A minibinder for a bacterial type I site-specific deoxyribonuclease

Target sequence, possibly a single domain of the enzyme: MPTYTEQKFEDHIEQELNQSGYQSLLSTDYDASRCLIKPEVIQFIQTTQQKELDKLSLQYGNQTHDKLIHRIHNQISSRGLLDVLRDGVKDRGCTFQLTYFQPSSGLNPEHQQLYSSNRFCLIRQLKYSTQNQKSLDMVLFLNGLPLATMELKKFHYWSECGGCRKTI

Starting binder sequence: MKRRSADEIRVRIFVTDADDNVLFEIIIKMKRFRDDSLADEQREKIYNALKKAFEKNGYRVKREIEFI

Backbone model:
Amino acid sequence: MPTYTEQKFEDHIEQELNQSGYQSLLSTDYDASRCLIKPEVIQFIQTTQQKELDKLSLQYGNQTHDKLIHRIHNQISSRGLLDVLRDGVKDRGCTFQLTYFQPSSGLNPEHQQLYSSNRFCLIRQLKYSTQNQKSLDMVLFLNGLPLATMELKKFHYWSECGGCRKTI
Amino acid sequence: MKRRSADEIRVRIFVTDADDNVLFEIIIKMKRFRDDSLADEQREKIYNALKKAFEKNGYRVKREIEFI
Repeated sequence: MPTYTEQKFEDHIEQELNQSGYQSLLSTDYDASRCLIKPEVIQFIQTTQQKELDKLSLQYGNQTHDKLIHRIHNQISSRGLLDVLRDGVKDRGCTFQLTYFQPSSGLNPEHQQLYSSNRFCLIRQLKYSTQNQKSLDMVLFLNGLPLATMELKKFHYWSECGGCRKTI
Repeated sequence: MKRRSADEIRVRIFVTDADDNVLFEIIIKMKRFRDDSLADEQREKIYNALKKAFEKNGYRVKREIEFI
């Protein structure tokens, strides 16, 4: 557990990130088995690709959101997050982008609107891995997908290792 | 997640007092998209937020970036 001083700095870091556009969420919103925040993933798709989602709904009916989230998780597990973010996810002939990258030109307002639709969120003290039960100080998300992890430590605890630490 | 090392970076943030004594270390692991500025932009936002949070409280902040 962080000390009182470390907890106060986590509060300050959260405040500055909130001012930079990150929205704070509760750890109860996180789906640890799929490593994502389902409502954020679905909301992004609804906001930017509702017509494609409607097409998928003709196939899955009331299971559409659950089936799509399952598909996304499996695709990230097999292809890796980078490939999925770049090329999207296909399901039943539909294609979904999980993020939009900055356009090379500011001249197309639709592309700028899509890029501005990306949502950034944070969760404090998240049990990130179901296998290791580790609690990270903060996890940052892009459209419900984990982008960055942040861990605060006293320097003496960290002393002289020098090398890479655990991968996620 | 089974990723090649070039897909992530590690940022080490050292927080010091006015006498350059290191008090805290923050380890940030981030996704990196080789051909895209989105992750780089967020890395800078995160660093600036950390810097503001600590500097408002009288600390100094230094950064090292490692590619994993």

The site centres on the target segment from Leu147 to Lys153, which pairs with the binder's second strand through backbone hydrogen bonds. Beside it, the binder's helix lies against the target helix bearing Phe9, Ile13 and Glu16, and a binder loop reaches target Leu82 and Leu85. All structures and outcomes here are computed rather than measured. Each mutant is compared with the parent sequence, meaning the best design up to that point.

1. The substitution p.Val22Glu changes a binder loop residue that rests against target Phe155. Against the parent sequence, the mutant ties on predicted affinity. Glu22 only grazes target Tyr157, so the valine contact appears dispensable.

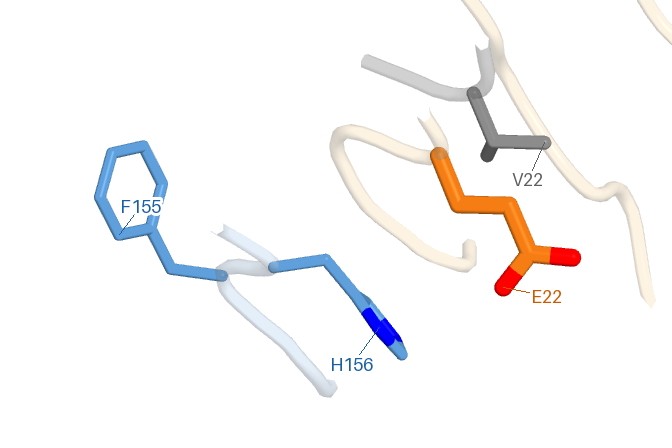
The p.Val22Glu site near target Phe155 and His156, with the old side chain gray, the new one orange and target residues blue. Only one of the repeated predictions is pictured each time, with dashes for its possible hydrogen bonds; some don't hold up in repeat predictions, and the text doesn't count them.

2. In the second strand, p.Ile26Arg replaces a side chain lying against target Met150 and Leu152. After this substitution, the binder is expected to bind far more loosely. No reliable bound arrangement emerges, plausibly because this hydrophobic surface cannot accommodate a long, charged side chain.

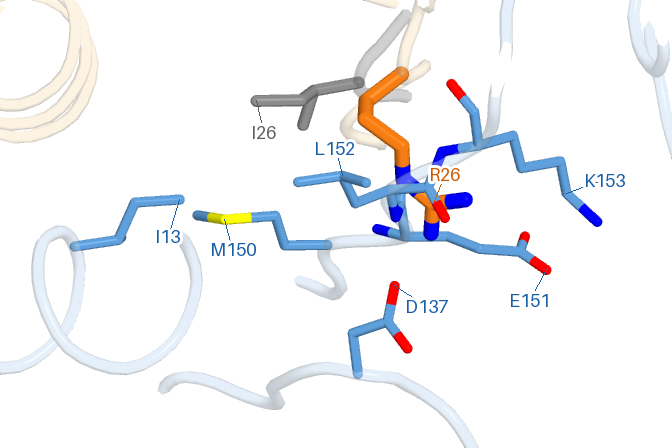
The p.Ile26Arg mutant overlaid on the parent pose, with target Ile13, Met150, Glu151 and Leu152.

3. At the start of the binder's helix, p.Ser37Gly removes a serine that hydrogen-bonds to target Gln102. The interface is predicted to bind better, and this mutant becomes the parent sequence. Gly37 only brushes target Gln102 and Tyr115, but binder Leu38 now meets Tyr115. Glycine may let the helix settle more favorably, outweighing the lost bond.

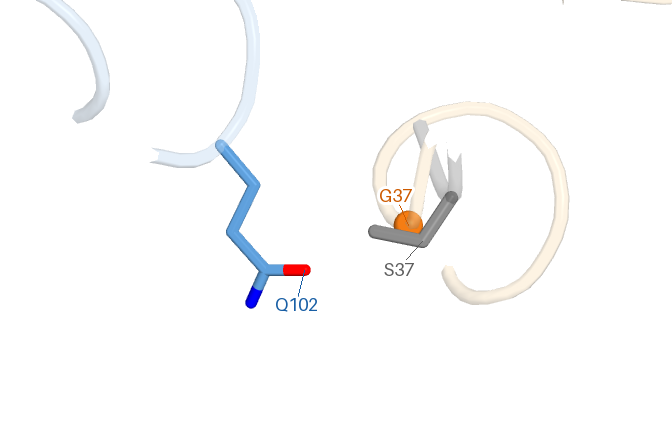
The p.Ser37Gly site beside target Gln102.

4. In the first strand, p.Phe14Ile replaces a ring that touches target Phe155. The substitution seems binding-neutral in the model and is not kept. Ile14 has no persistent target contact, and binder Ile27 loses target Lys153, suggesting that neither interaction contributes much.

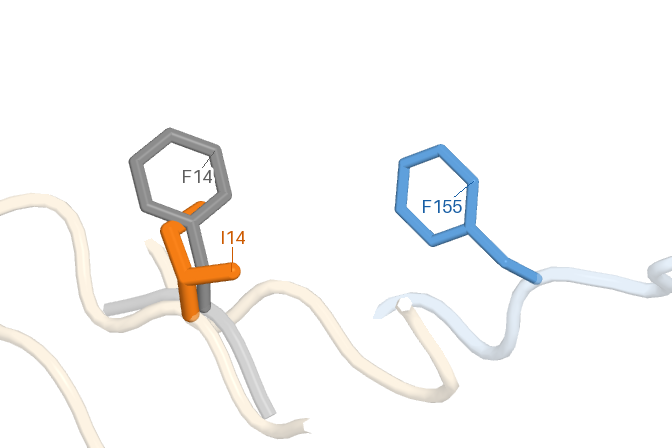
The p.Phe14Ile site beside target Phe155.

5. The substitution p.Met30Ile alters a second-strand residue adjoining target Leu147 and Ala148. The mutant wins on predicted affinity and becomes the parent sequence, retaining Gly37. Ile30 touches only Ala148, but binder Lys31 gains contact with target Pro146 and Leu147, and binder Phe33 forms a backbone hydrogen bond to target Arg86. Beta-branched residues favor strands, so isoleucine may steady this stretch.

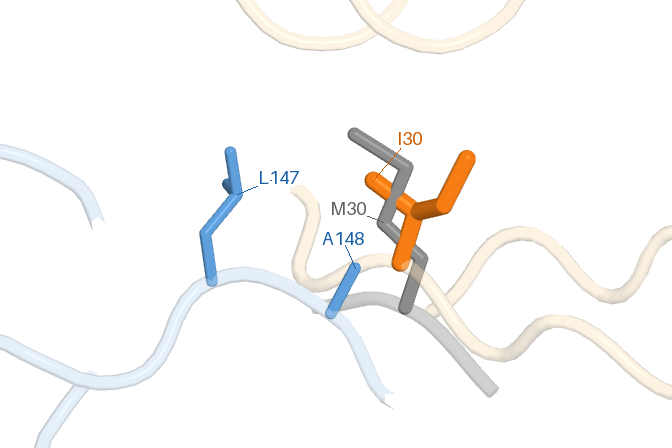
The p.Met30Ile site with target Leu147 and Ala148.

6. The substitution p.Phe14Tyr adds a hydroxyl to a ring that, in the current parent, has no consistent target contact. The binder is expected to bind about as before, and the parent stands. Tyr14 also stays clear of the target, which fits a peripheral position.

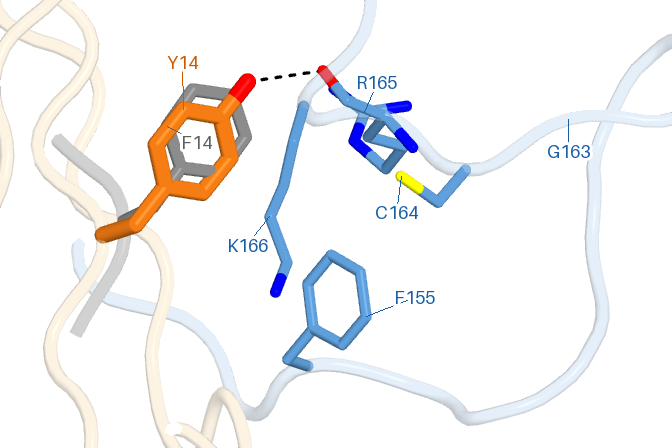
The p.Phe14Tyr site with target Phe155 and Gly163 to Lys166.

7. In the paired strand, p.Ile28Trp enlarges a residue that sits against target Met150. The interface is predicted to bind far worse. Trp28 still reaches Met150, but binder Ile26 loses it, and the Lys31 and Phe33 contacts with target Pro146 and Arg86 disappear. Despite gains along the binder's helix, the bulky indole probably disturbs the strand's fit.

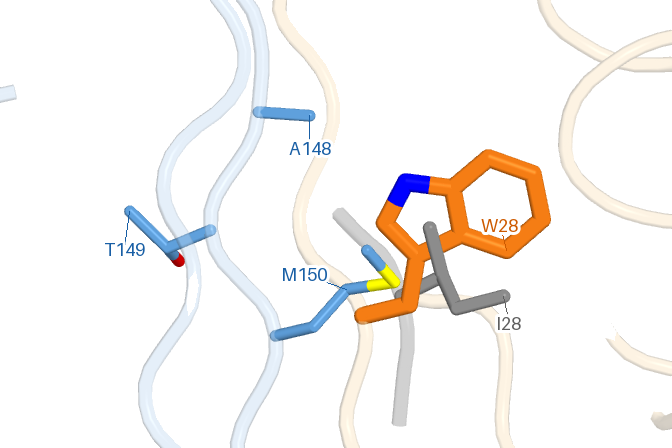
The p.Ile28Trp site with target Ala148, Thr149 and Met150.

8. In the binder's helix, p.Phe54Asn replaces a ring nestled against target Phe9 and Ile13. The change seems to hurt predicted binding severely. Asn54 hydrogen-bonds to target Tyr4 and still touches Phe9, but no longer Ile13. A small amide is probably a poor replacement for buried aromatic surface.

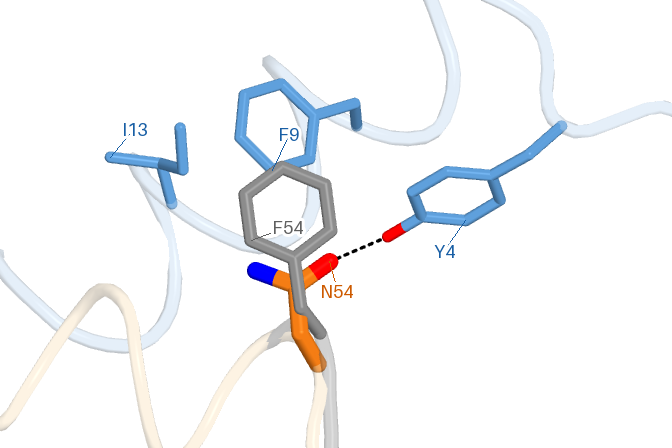
The p.Phe54Asn site with target Tyr4, Phe9 and Ile13.

9. The substitution p.Lys29Arg concerns a strand residue whose backbone pairs with target Thr149. The mutant ties with the parent on computed affinity and is set aside. Arg29 preserves both the charge and the backbone bond, which likely explains the tolerance.

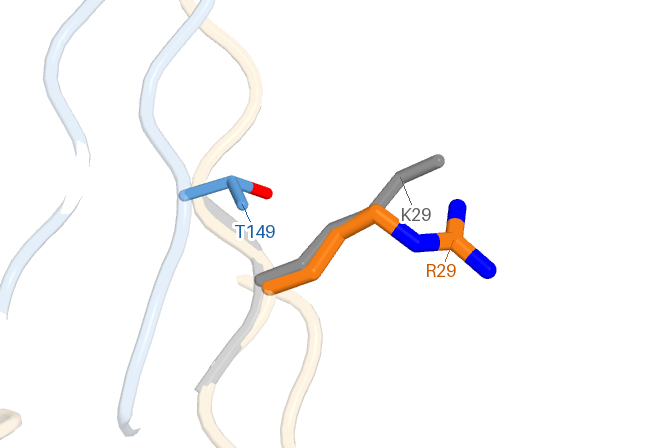
The p.Lys29Arg site beside target Thr149.

10. In the third strand, p.Lys62Asn replaces a residue with no lasting target contact. The binder is predicted to bind more loosely. Asn62 makes no contact either, while binder Ile27, Lys31 and Phe33 lose interactions with target Lys153, Pro146 and Arg86, respectively. Asparagine's low strand propensity may be acting indirectly.

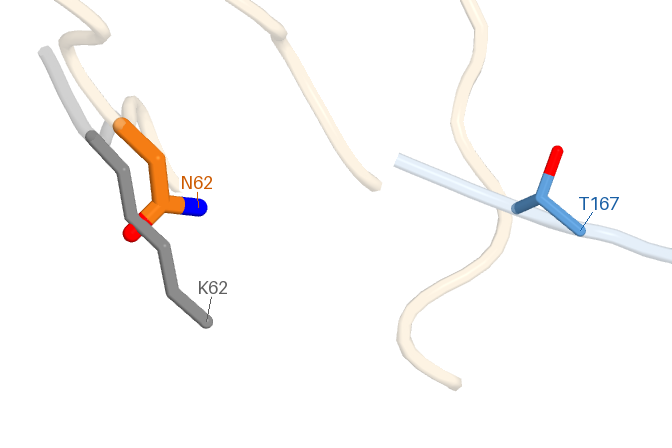
The p.Lys62Asn site with target Thr167.

11. The substitution p.Ala53Arg lengthens a small helix residue facing target His12 and Ile13. The modelled interface binds worse. Arg53 hydrogen-bonds to target His12 and Gln15 and forms a salt bridge with Glu16, yet binder Ala49 and Leu50 lose target Leu17 and Met150. The new polar bonds apparently come at the expense of close hydrophobic packing.

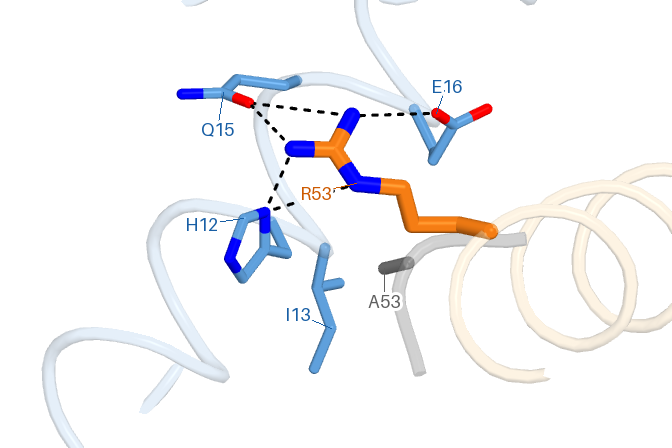
The p.Ala53Arg site with target His12, Ile13, Gln15 and Glu16.

12. In the loop before the helix, p.Phe33Thr replaces a ring surrounded by target Leu81, Leu82, Leu85, Phe101, Leu142 and Leu147. The substitution seems to hurt binding in the prediction. Thr33 retains only Phe101, and the backbone bond to target Arg86 is gone. Threonine is presumably too small and polar to fill this pocket.

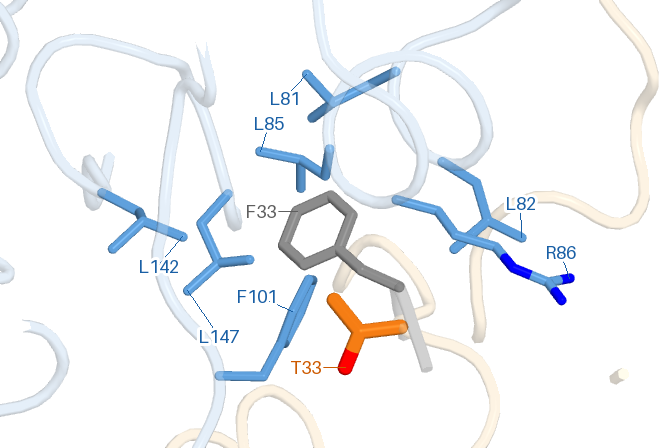
The p.Phe33Thr site with target Leu81, Leu82, Leu85, Arg86, Phe101, Leu142 and Leu147.

13. The substitution p.Ile46Phe alters a helix residue in contact with target Leu140. The mutant loses heavily on predicted affinity. Phe46 additionally reaches target Leu17, Met138, Ala148 and Met150, while binder Leu38 loses target Phe101 and binder Lys31 loses target Pro146. The longer contact list may reflect crowding rather than a better fit.

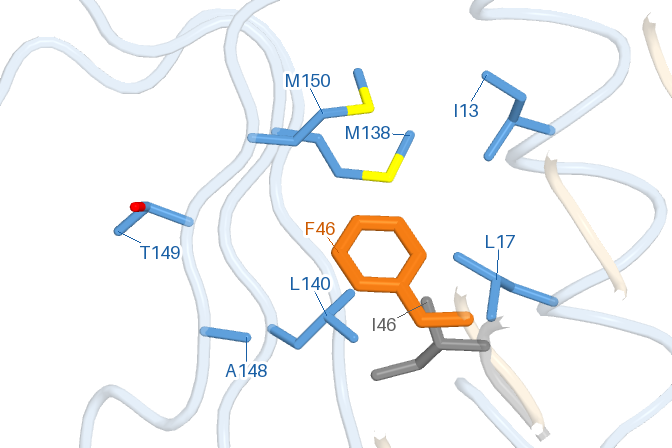
The p.Ile46Phe site with target Leu17, Met138, Leu140, Ala148 and Met150.

14. In the third strand, p.Arg63Ile replaces a charged residue that does not steadily engage the target. The binder is expected to bind far more loosely. Ile63 is likewise out of contact. Binder Lys45 gains target Ser20, while interactions with target Pro146, Arg86 and Phe101 lapse. These distant shifts do not explain so large an effect.

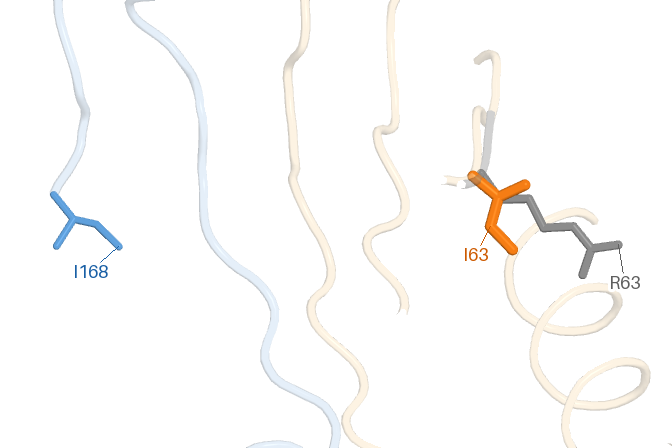
The p.Arg63Ile site with target Ile168.

15. The substitution p.Glu64Tyr changes the next residue, also without a stable target contact. The interface is computed to bind worse. Tyr64 finds no partner on the target, and binder Arg34 loses target Phe101 amid other scattered gains and losses. The cause remains unclear.

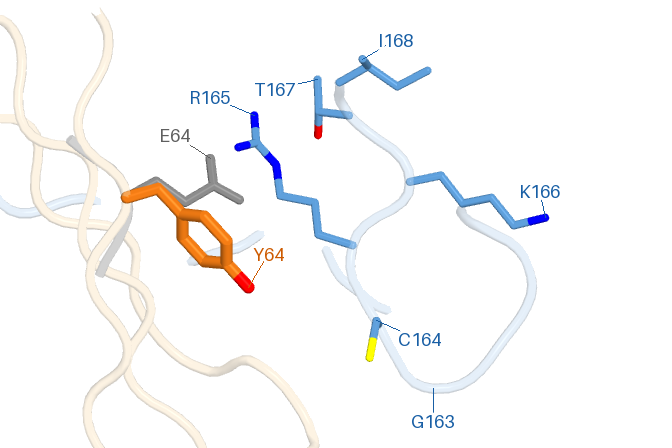
The p.Glu64Tyr site with target Gly163 to Ile168.

16. The substitution p.Arg63Leu puts leucine in place of the same noncontacting arginine. It seems to hurt predicted binding greatly. Leu63 makes no steady target contact, and the shifts elsewhere resemble those with isoleucine. Since both hydrophobic replacements fare similarly, arginine may support the binder's own fold.

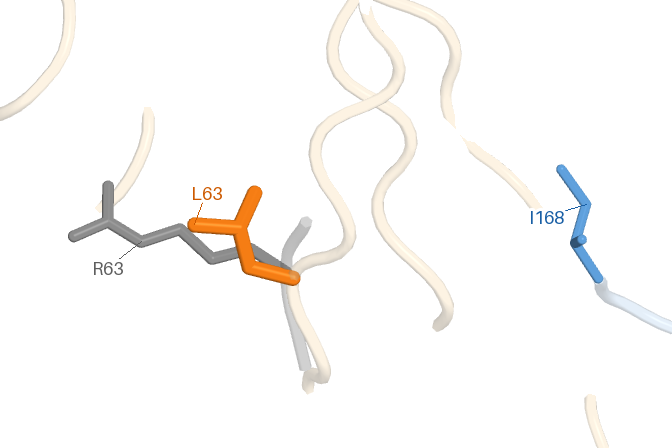
The p.Arg63Leu site with target Ile168.

The best design carries p.Ser37Gly and p.Met30Ile. It has a confidently modelled interface and is predicted to bind far better than the starting binder.

Final binder sequence: MKRRSADEIRVRIFVTDADDNVLFEIIIKIKRFRDDGLADEQREKIYNALKKAFEKNGYRVKREIEFI

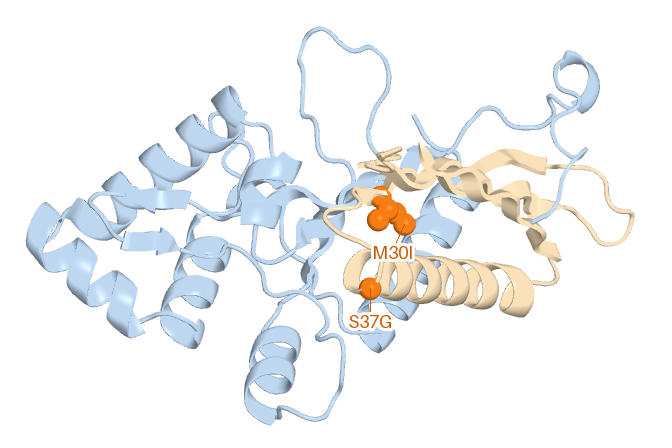
The final complex, with the target pale blue, the binder pale orange and side chains that differ from the start as orange spheres.

For this target, the predictions favor a binder strand whose residues 25, 27, 29 and 31 pair by backbone with target Lys153, Glu151, Thr149 and Leu147. Medium-sized, branched hydrophobic side chains suit binder positions 26, 28 and 30, facing target Leu152, Met150 and Ala148. On either side, they favor aromatic anchors: binder Phe33 in the leucine-rich pocket and Phe54 against target Phe9 and Ile13. Along the binder's helix, they favor glycine at 37, isoleucine at 46 and a small residue at 53. Binder Asp7 and Lys56 form salt bridges with target Arg86 and Glu16, although their contributions are untested.

Binder positions 14, 22 and 29 tolerate the replacements tried. The predictions argue against arginine at 26 or 53, larger aromatic side chains at 28 or 46, and small polar residues in place of either anchor. They also favor keeping binder Lys62, Glu64 and especially Arg63, even though these make no steady contact with the target.